Designing a helical minibinder for a transglutaminase-like protease

A phenylalanine of the target lay at the heart of this site, approached by both helices of the binder and set in a largely nonpolar surface with charged residues along its edges. The target was a transglutaminase-like protease from Methanocaldococcus bathoardescens, possibly one domain of it, and the binder had 86 residues. All structures and binding effects described here were computed rather than measured.

Target sequence: MIYWLFVRNEKSLKNKFKKILDLIISTFKTSLTTNEILEYKWAICRDYAKLTASLLLNLYPKNKIYFLTFPRHVATGIEINGKIYILDQKMPILTPSAWLNKWNVNEANLLELKKENNKLHVEYVGKIRRDFSINFNQKWLKELLKEVINAINENRERVDYIIKKGLKFYDINDDIIKESLVRMIKYYLQKELVSKFCRIHDIKLNKKGEDIVINIKLKGD

Starting design: MSKKERKKLKKERKMLRKLLKEVNDLGNFTIALLMLMIEVKKNLPKGSKKYKKVKFIVAMLEELDEEISILFQNIKDRIEEIEDML

Backbone model:
């Protein structure tokens, strides 16, 4: 039965993931084991936040590392030059206000993490609050995919798209956020287009007022 | 198609939808981890022992993501096939 072949394949891929996670842990000697990271059914926010925090504490020992929490959610953040960047399961990296707007939440607890003798210590240090309330949605990403598919079907080499008021969510003046957004768009499009045999050659982001202009160069297969 | 065959297909579709969600969750975690490891690689000295290991980990995650994507599409295609039969 084809169902059982799919189940066997999924189990094989889970085992490959666990081996990769074991290799990451051994390479960086993180304080958490694979089993301590994978407490629940795969890819929950706590598992991702714990892995991210363990890696960041090891790689950036001089930077402040945080958990950011609100009811039923946790993410990891890093402070670079007085600015907090939030890494939460899916890209891009967000500012606190953008991250809160994404979740439609007014505030989150800020918990500083410290590594002492391979143990994590957590200290409440305050709250972050969103600066403004704007309805955040992901329709632009699916609309962009549709425009890319149309361009492929029409044998066009370029796609232009505008995220209206995008600068409020994605401050692409910040190179960390800009690069993260480019990577997120590229991986999303490449994954969704795998059956189209098309490659994304280049993605450029430019500001136009409060808008973000996305310029995509396509490469045929 | 008999009523017995239709019930069997509906049961298979239900099980496939549940499996599709599990594969999607694994894929999302794999992508998140891949992006994290790419960022880690950028901050390591090229030629270092850790850099070489992370480069290998990135390659392994890229391959895993591709395999997960193929399985995801194969399950999705089977669900669509069943829906066309029903």
């Amino acid at each position: 039965m084809i169902y059982w072949l799919f189940v066997r394949n999924e189990k094989s891929l889970k085992n490959k993931f666990k081996k990769i996670l074991d290799l990451i842990i051994s390479t960086f000697k993180t304080s958490l084991t694979t089993n301590e990271i994978l407490e629940y059914k795969w890819a929950i926010c706590r598992d991702y936040a714990k892995l991210t925090a363990s890696l960041l504490l090891n790689l950036y020992p001089k930077n402040k590392i945080y958990f950011l929490t609100f009811p039923r959610h946790v993410a990891t953040g890093i402070e670079i030059n007085g600015k907090i960047y939030i890494l939460d399961q899916k890209m891009p990296i967000l500012t606190p206000s953008a991250w809160l707007n994404k979740w439609n939440v007014n505030e989150a607890n800020l918990l500083e993490l410290k590594k002492e003798n391979n143990k994590l210590h957590v200290e409440y240090v305050g709250k972050i609050r969103r600066d403004f309330s704007i309805n955040f949605n992901q329709k632009w990403l699916k609309e962009l995919l549709k425009e890319v598919i149309n361009a492929i079907n029409e044998n066009r080499e370029r796609v232009d798209y505008i995220i209206k008021k995008g600068l409020k969510f994605y401050d692409i003046n910040d190179d960390i956020i800009k690069e993260s957004l480019v990577r997120m768009i590229k991986y999303y499009l490449q994954k969704e287009l795998v059956s189209k045999f098309c490659r994304i050659h280049d993605i450029k982001l430019n500001k136009k007022g409060e808008d973000i202009v996305i310029n995509i160069k396509l490469k045929g297969d | 198609m008999s009523k017995k065959e239709r019930k069997k297909l509906k049961k298979e579709r239900k099980m496939l939808r549940k499996l599709l969600k599990e594969v999607n969750d694994l894929g999302n975690f794999t992508i998140a981890l891949l992006m994290l490891m790419i960022e880690v690689k950028k901050n390591l000295p090229k030629g270092s022992k850790k850099y070489k290991k992370v480069k290998f980990i990135v390659a392994m995650l890229e391959e895993l993501d591709e395999e997960i994507s193929i399985l995801f599409q194969n399950i999705k295609d089977r669900i669509e096939e069943i829906e066309d039969m029903l």

Each candidate was made from the working design, the best so far, and compared with it. Edits always refer to binder positions.

1. M35I changed a first-helix methionine that rested against target M91, R183 and Y187. With this edit, predicted binding held steady, and the working design kept M35. The isoleucine only grazed target K90 and Y187, and binder N43 lost its hold on target Y60. New contacts from binder N28 and I31 to target K90 may have made up the difference.

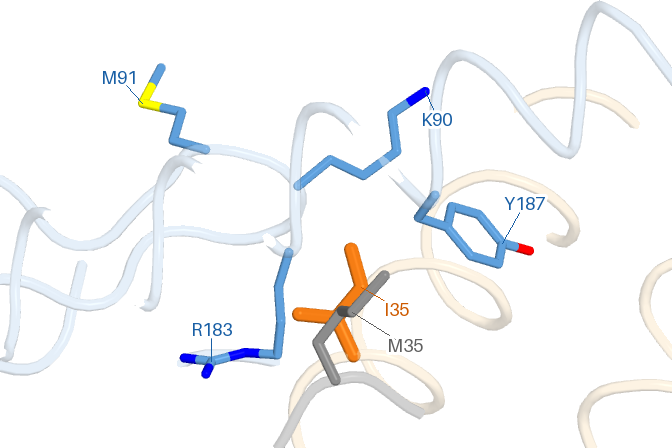
M35I beside target K90, M91, R183 and Y187, with the old side chain gray, the new one orange and target residues blue. Each close-up shows one of several predicted models, with close polar atoms joined by dashes; only those that persist from model to model count as bonds in the text.

2. L71F enlarged a second-helix leucine nestled among target F6, N9, E10 and L13. The variant was predicted to perform worse than the working design and was dropped. The ring reached the same residues, but binder L19 lost target V7 and binder E67 lost its packing on target L13. Extra bulk in a filled space probably pushed the neighbors away.

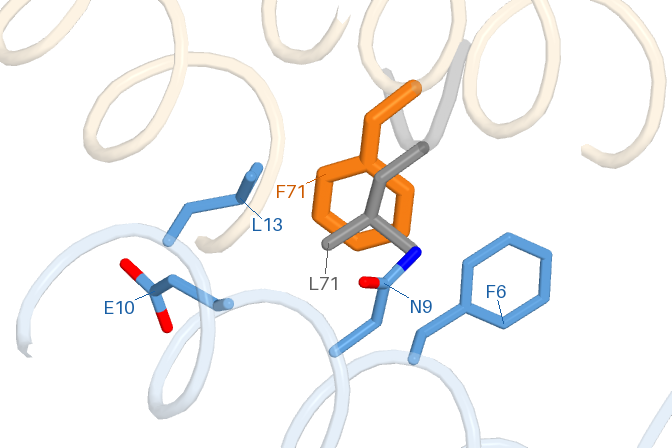
L71F with target F6, N9, E10 and L13.

3. I31M, D65A and F72Y came together. Binder I31 lay against target Y187, D65 brushed target K191, and F72 had no stable partner. The combination seemed to help predicted binding and became the working design. M31 stayed on target Y187, A65 joined it there, and Y72 settled against target K191. Removing a carboxylate near the aromatic ring and engaging the lysine could both have helped, but no edit was tested alone.

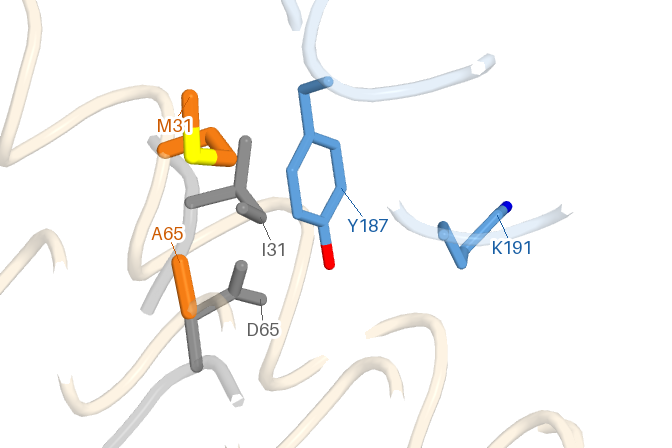
I31M and D65A near target Y187 and K191.

4. L16S and F29L shrank two first-helix residues. Binder L16 had contacted target Y3 and F6, while F29 lay among target F17, L38, I44, D47 and Y48. The variant's predicted binding surpassed that of the working design, and both edits were carried forward. S16 only skimmed target Y3, L29 retained target F17, I44 and Y48, and binder E63 gained a salt bridge to target K16. Less bulk may have let the helix seat better, though the credit could not be divided.

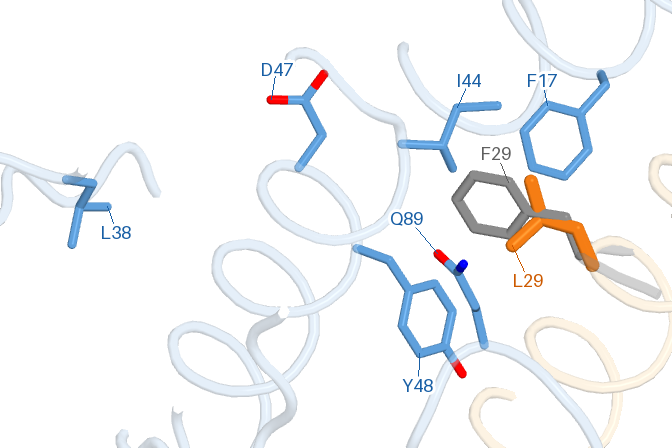
F29L among target F17, L38, I44, D47, Y48 and Q89.

5. L36A shortened a first-helix leucine that leaned on target T52 and L55. With this edit, predicted binding weakened sharply, and L36 stayed. The alanine made no lasting contact with the target. A methyl group could not span the distance covered by leucine, so the edit probably left a cavity in the nonpolar center of the interface.

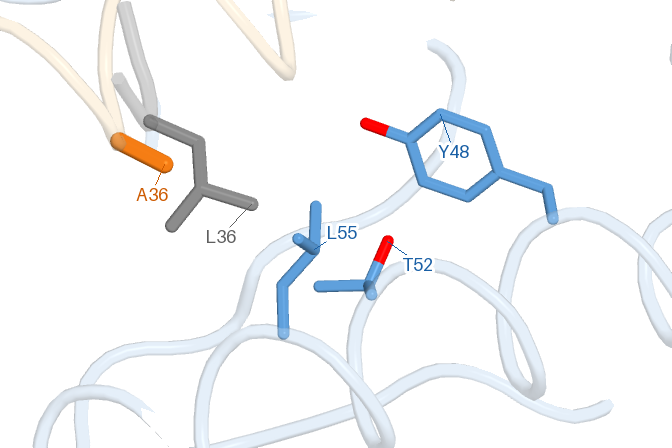
L36A with target Y48, T52 and L55.

6. A65G removed the second-helix methyl group that touched target Y187. In the model, the variant performed on par with the working design, which kept A65. Glycine made only glancing contact with target Y187 and Q190. The methyl therefore seemed to contribute little, and any benefit of the earlier D65A more likely came from removing aspartate.

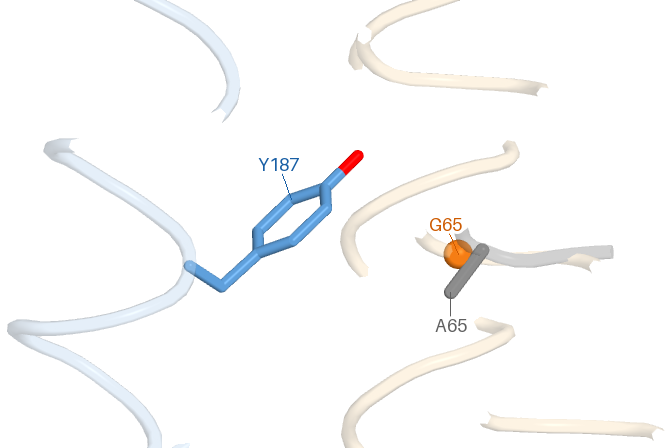
A65G beside target Y187.

7. E66I replaced a second-helix glutamate at the fringe of target Q190. The edit seemed not to matter for predicted binding and was not kept. Isoleucine was just as loosely engaged, and the bridge from binder E63 to target K16 disappeared without evident cost. A nonpolar side chain presumably gained little where there was almost nothing to bury it against.

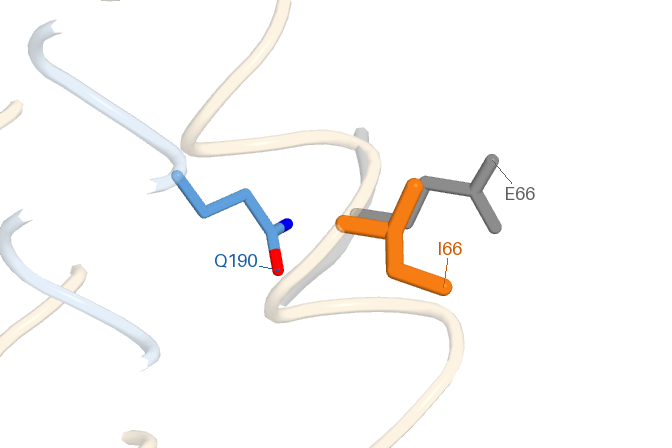
E66I beside target Q190.

8. I68S and K76A altered the second helix, where I68 rested on target L13 and K76 formed a salt bridge with target E192. The variant's predicted binding fell short of the working design's, and both edits were discarded. S68 scarcely reached the leucine, and A76 had no steady partner. Losing either the nonpolar contact or the charge pair could have explained the decline.

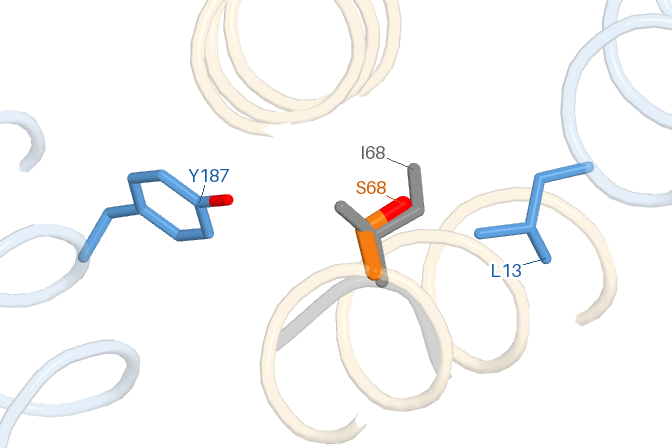
I68S with target L13 and Y187.

9. E63L and R78S removed two second-helix charges. Binder E63 had paired with target K16, and R78 lay across target I2 and F6. With these edits, predicted binding stayed level, and the working design stood. L63 found no stable contact, while S78 still touched target F6. Both original side chains appeared dispensable, perhaps because contacts at an exposed edge compete with water.

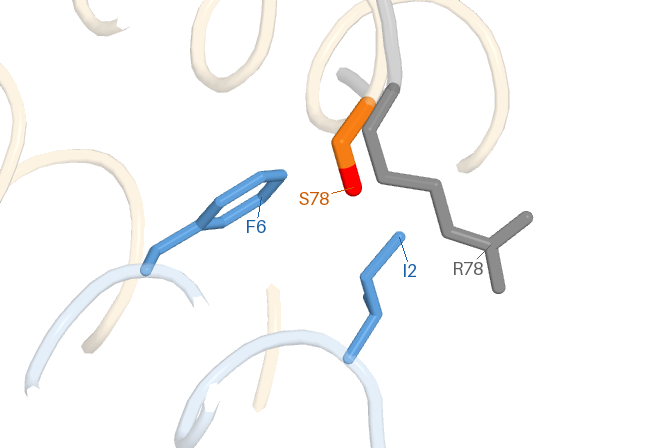
R78S near target I2 and F6.

10. L29I and A32S made small changes in the first helix. Binder L29 contacted target F17, I44 and Y48, while A32 sat against target Q89 and K90 and shared a backbone hydrogen bond with Y48. The variant was predicted to perform worse than the working design and was set aside. I29 lost target I44, and S32 kept the hydrogen bond but traded target K90 for packing on Y48. Branching close to the backbone or a hydroxyl in a tight space may have been unfavorable.

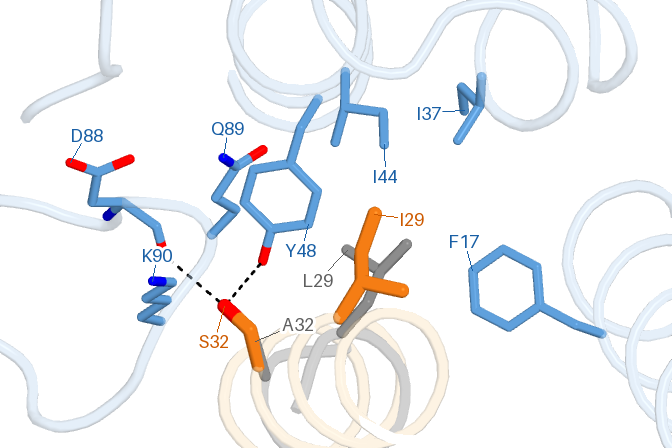
L29I and A32S among target F17, I44, Y48, Q89 and K90.

11. K53E and E63M changed second-helix residues that, respectively, rested on target T27 and paired with target K16. The pair seemed to hurt predicted binding badly and was rejected. E53 still touched the threonine, and M63 had no regular partner. Elsewhere, binder M35 lost target M91 and S180, and binder Y72 lost a hydrogen bond to target E192. Since E63L had been tolerated, suspicion fell on the charge reversal at 53, although its local contact offered no explanation.

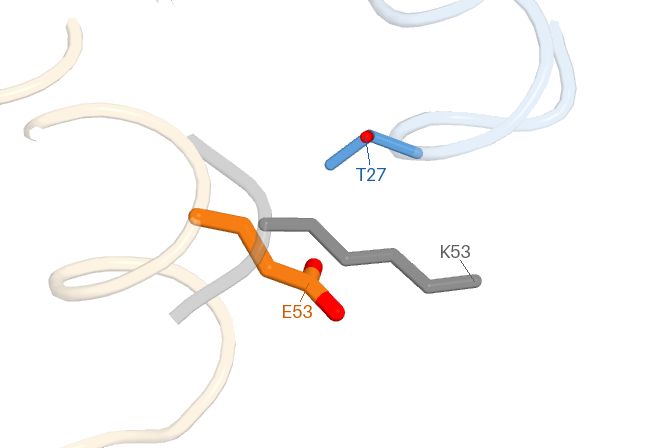
K53E beside target T27.

12. M31I, I38E and E66N were combined. Binder M31 touched target M91 and Y187, I38 lay along target R183, and E66 grazed target Q190. The variant's predicted binding fell far below that of the working design, so none was kept. I31 lost target M91, N66 only brushed target V194, and E38 formed a salt bridge with target R183. That new pair did not rescue the candidate, and lost nonpolar packing at 31 or 38 was a plausible cause.

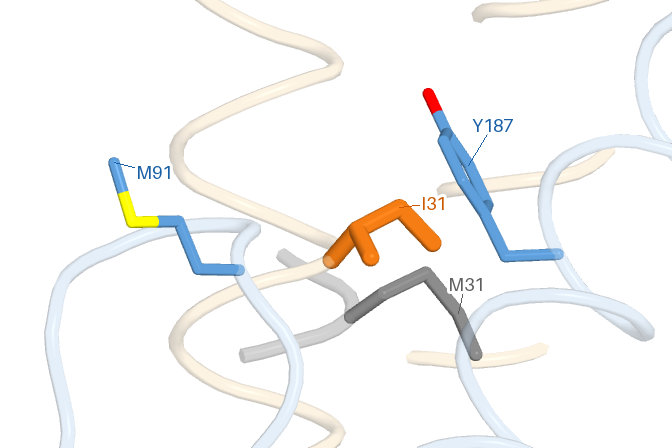
M31I with target M91 and Y187.

13. L33M, N43M and K53Y spanned both helices. Binder L33 contacted target F17 and I24, N43 hydrogen-bonded to target Y60, and K53 rested on target T27. With these edits, predicted binding dropped steeply, and the working design remained. M33 exchanged target I24 for L51, M43 touched Y60 without the hydrogen bond, and Y53 stayed on T27. The missing bond or a second replacement of K53 might have mattered, but the effects were not separable here.

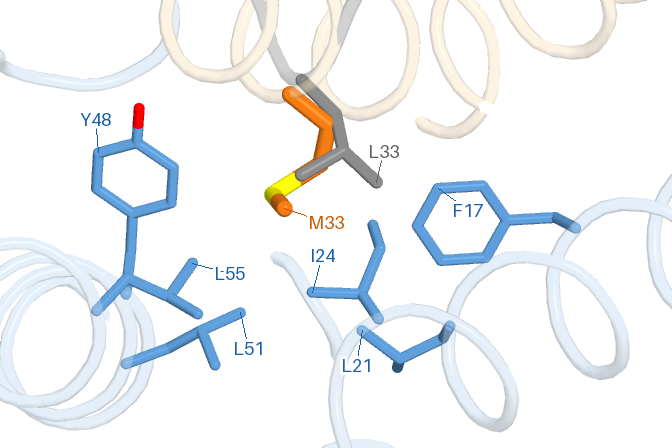
L33M among target F17, L21, I24, Y48, L51 and L55.

14. S16R lengthened the first-helix serine that lightly touched target Y3. The variant was predicted to perform worse than the working design, and S16 was retained. Arginine lay against target Y3 and F6, while binder R78 lost target I2 and F6. Because R78S had been tolerated, that loss seemed an incomplete explanation. Bulk or positive charge at 16 may itself have been unfavorable, consistent with serine replacing leucine in an earlier gain.

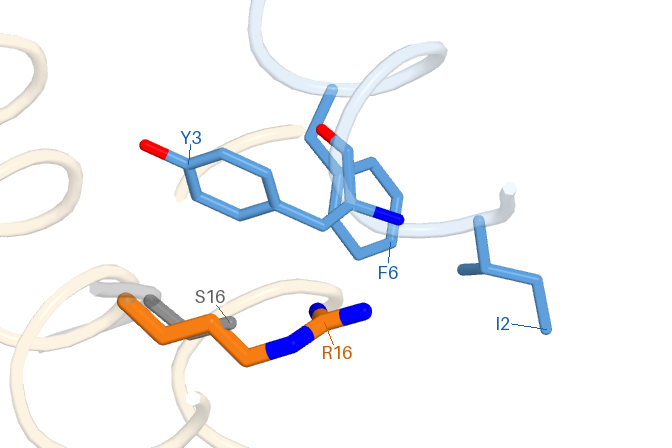
S16R near target I2, Y3 and F6.

15. L33Y, M37F and K42D all fell in the first helix. Binder L33 touched target F17 and I24, M37 also touched I24, and K42 paired with target E179. The set seemed to hurt predicted binding and was not adopted. Y33 shifted to target L21, Y48 and L51, F37 spread across target I24, F28, L51 and L55, and D42 paired with target R183. Despite their wider reach, the rings may have crowded the center, and binder M35 lost target M91 and S180. The charge reversal could also have contributed.

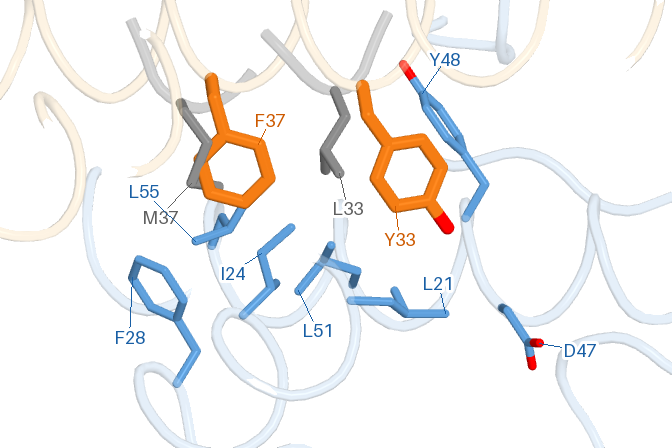
L33Y and M37F among target L21, I24, F28, Y48, L51 and L55.

16. L33V shortened the binder leucine that lay against target F17 and I24. The variant's predicted binding trailed the working design's by a wide margin, and L33 stayed. Valine kept target F17 but no longer reached I24. This single edit suggested that the position needed length as well as nonpolar character, and valine's poorer fit to a helix may have added to the cost.

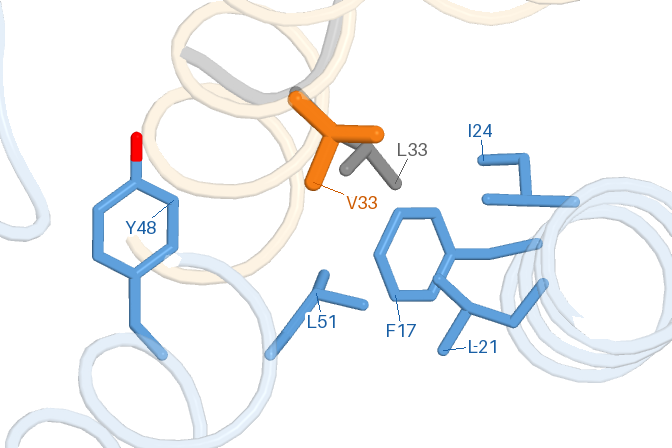
L33V with target F17, L21, I24, Y48 and L51.

17. E39M replaced a first-helix glutamate that sat close to the like charge of target E179. With this edit, predicted binding improved, and the candidate became the working design. M39 packed against target L87 and I176 and made a backbone hydrogen bond with target Y60. The edit probably both relieved repulsion and put a flexible nonpolar side chain on a surface suited to it.

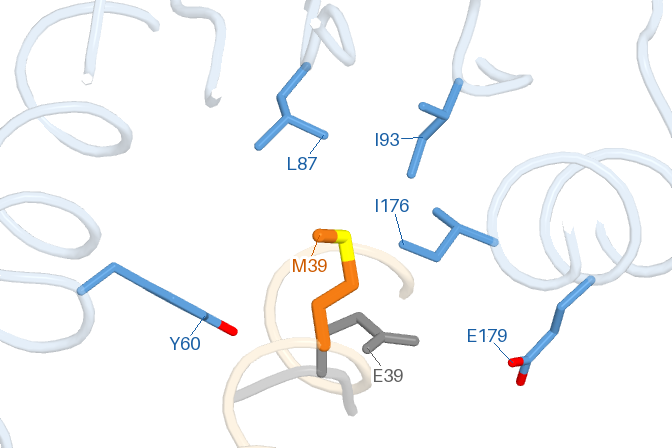
E39M among target Y60, L87, I93, I176 and E179.

18. L33M was paired with L44I. In the current working design, binder L33 contacted target F17, L21, I24 and Y48, while the loop residue L44 grazed target F28 and L59. The variant was predicted to perform on par with the working design, and neither edit was kept. M33 lay against target I24, Y48 and L51, and I44 rested on target F28. Methionine apparently had enough reach at 33, which pointed toward N43M or K53Y in candidate 13, although the backgrounds differed.

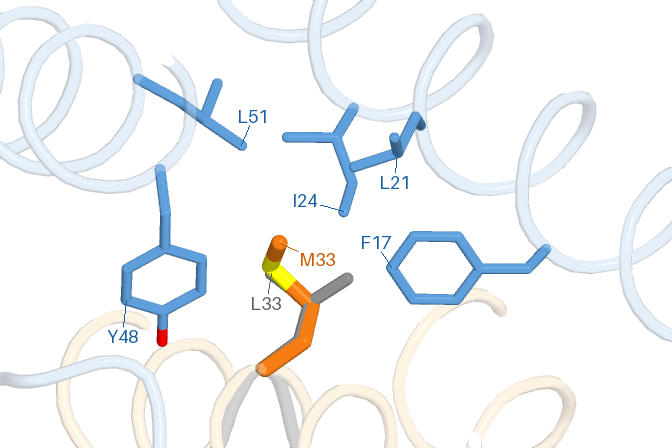
L33M with target F17, L21, I24, Y48 and L51.

The best design overall was candidate 17, carrying L16S, F29L, I31M, E39M, D65A and F72Y. Its predicted binding was far better than that of the starting design, and its interface was modelled with confidence.

Final design: MSKKERKKLKKERKMSRKLLKEVNDLGNLTMALLMLMIMVKKNLPKGSKKYKKVKFIVAMLEELAEEISILYQNIKDRIEEIEDML

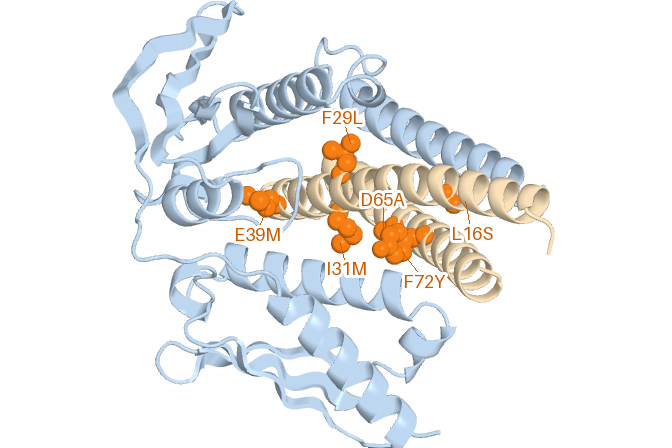
The final complex, with the target pale blue, the binder pale orange and side chains that differ from the start shown as orange spheres.

For this target, the predictions favored a nonpolar core with side chains of the right length. The clearest requirements were leucine at binder 36, reaching target T52, and leucine or methionine at binder 33, reaching target I24 and its neighbors. Methionine at binder 39 suited target L87 and I176 better than a glutamate beside target E179, and leucine at binder 71 fitted between target F6 and L13 better than phenylalanine.

Grouped edits gave weaker support to binder L29 on target F17 and Y48, M31 on target Y187, I38 on target R183, I68 on target L13 and Y72 by target K191. The same held for keeping binder A32, N43, K53 and K76. Small residues were favored at binder 16 and 65, while 63, 66 and 78 appeared more permissive.

The predictions argued against shortening the core leucines, adding rings to filled spaces and placing arginine at binder 16. They also cautioned against judging an edit by its new contacts alone, since several candidates gained packing or a salt bridge and were still predicted to bind less well.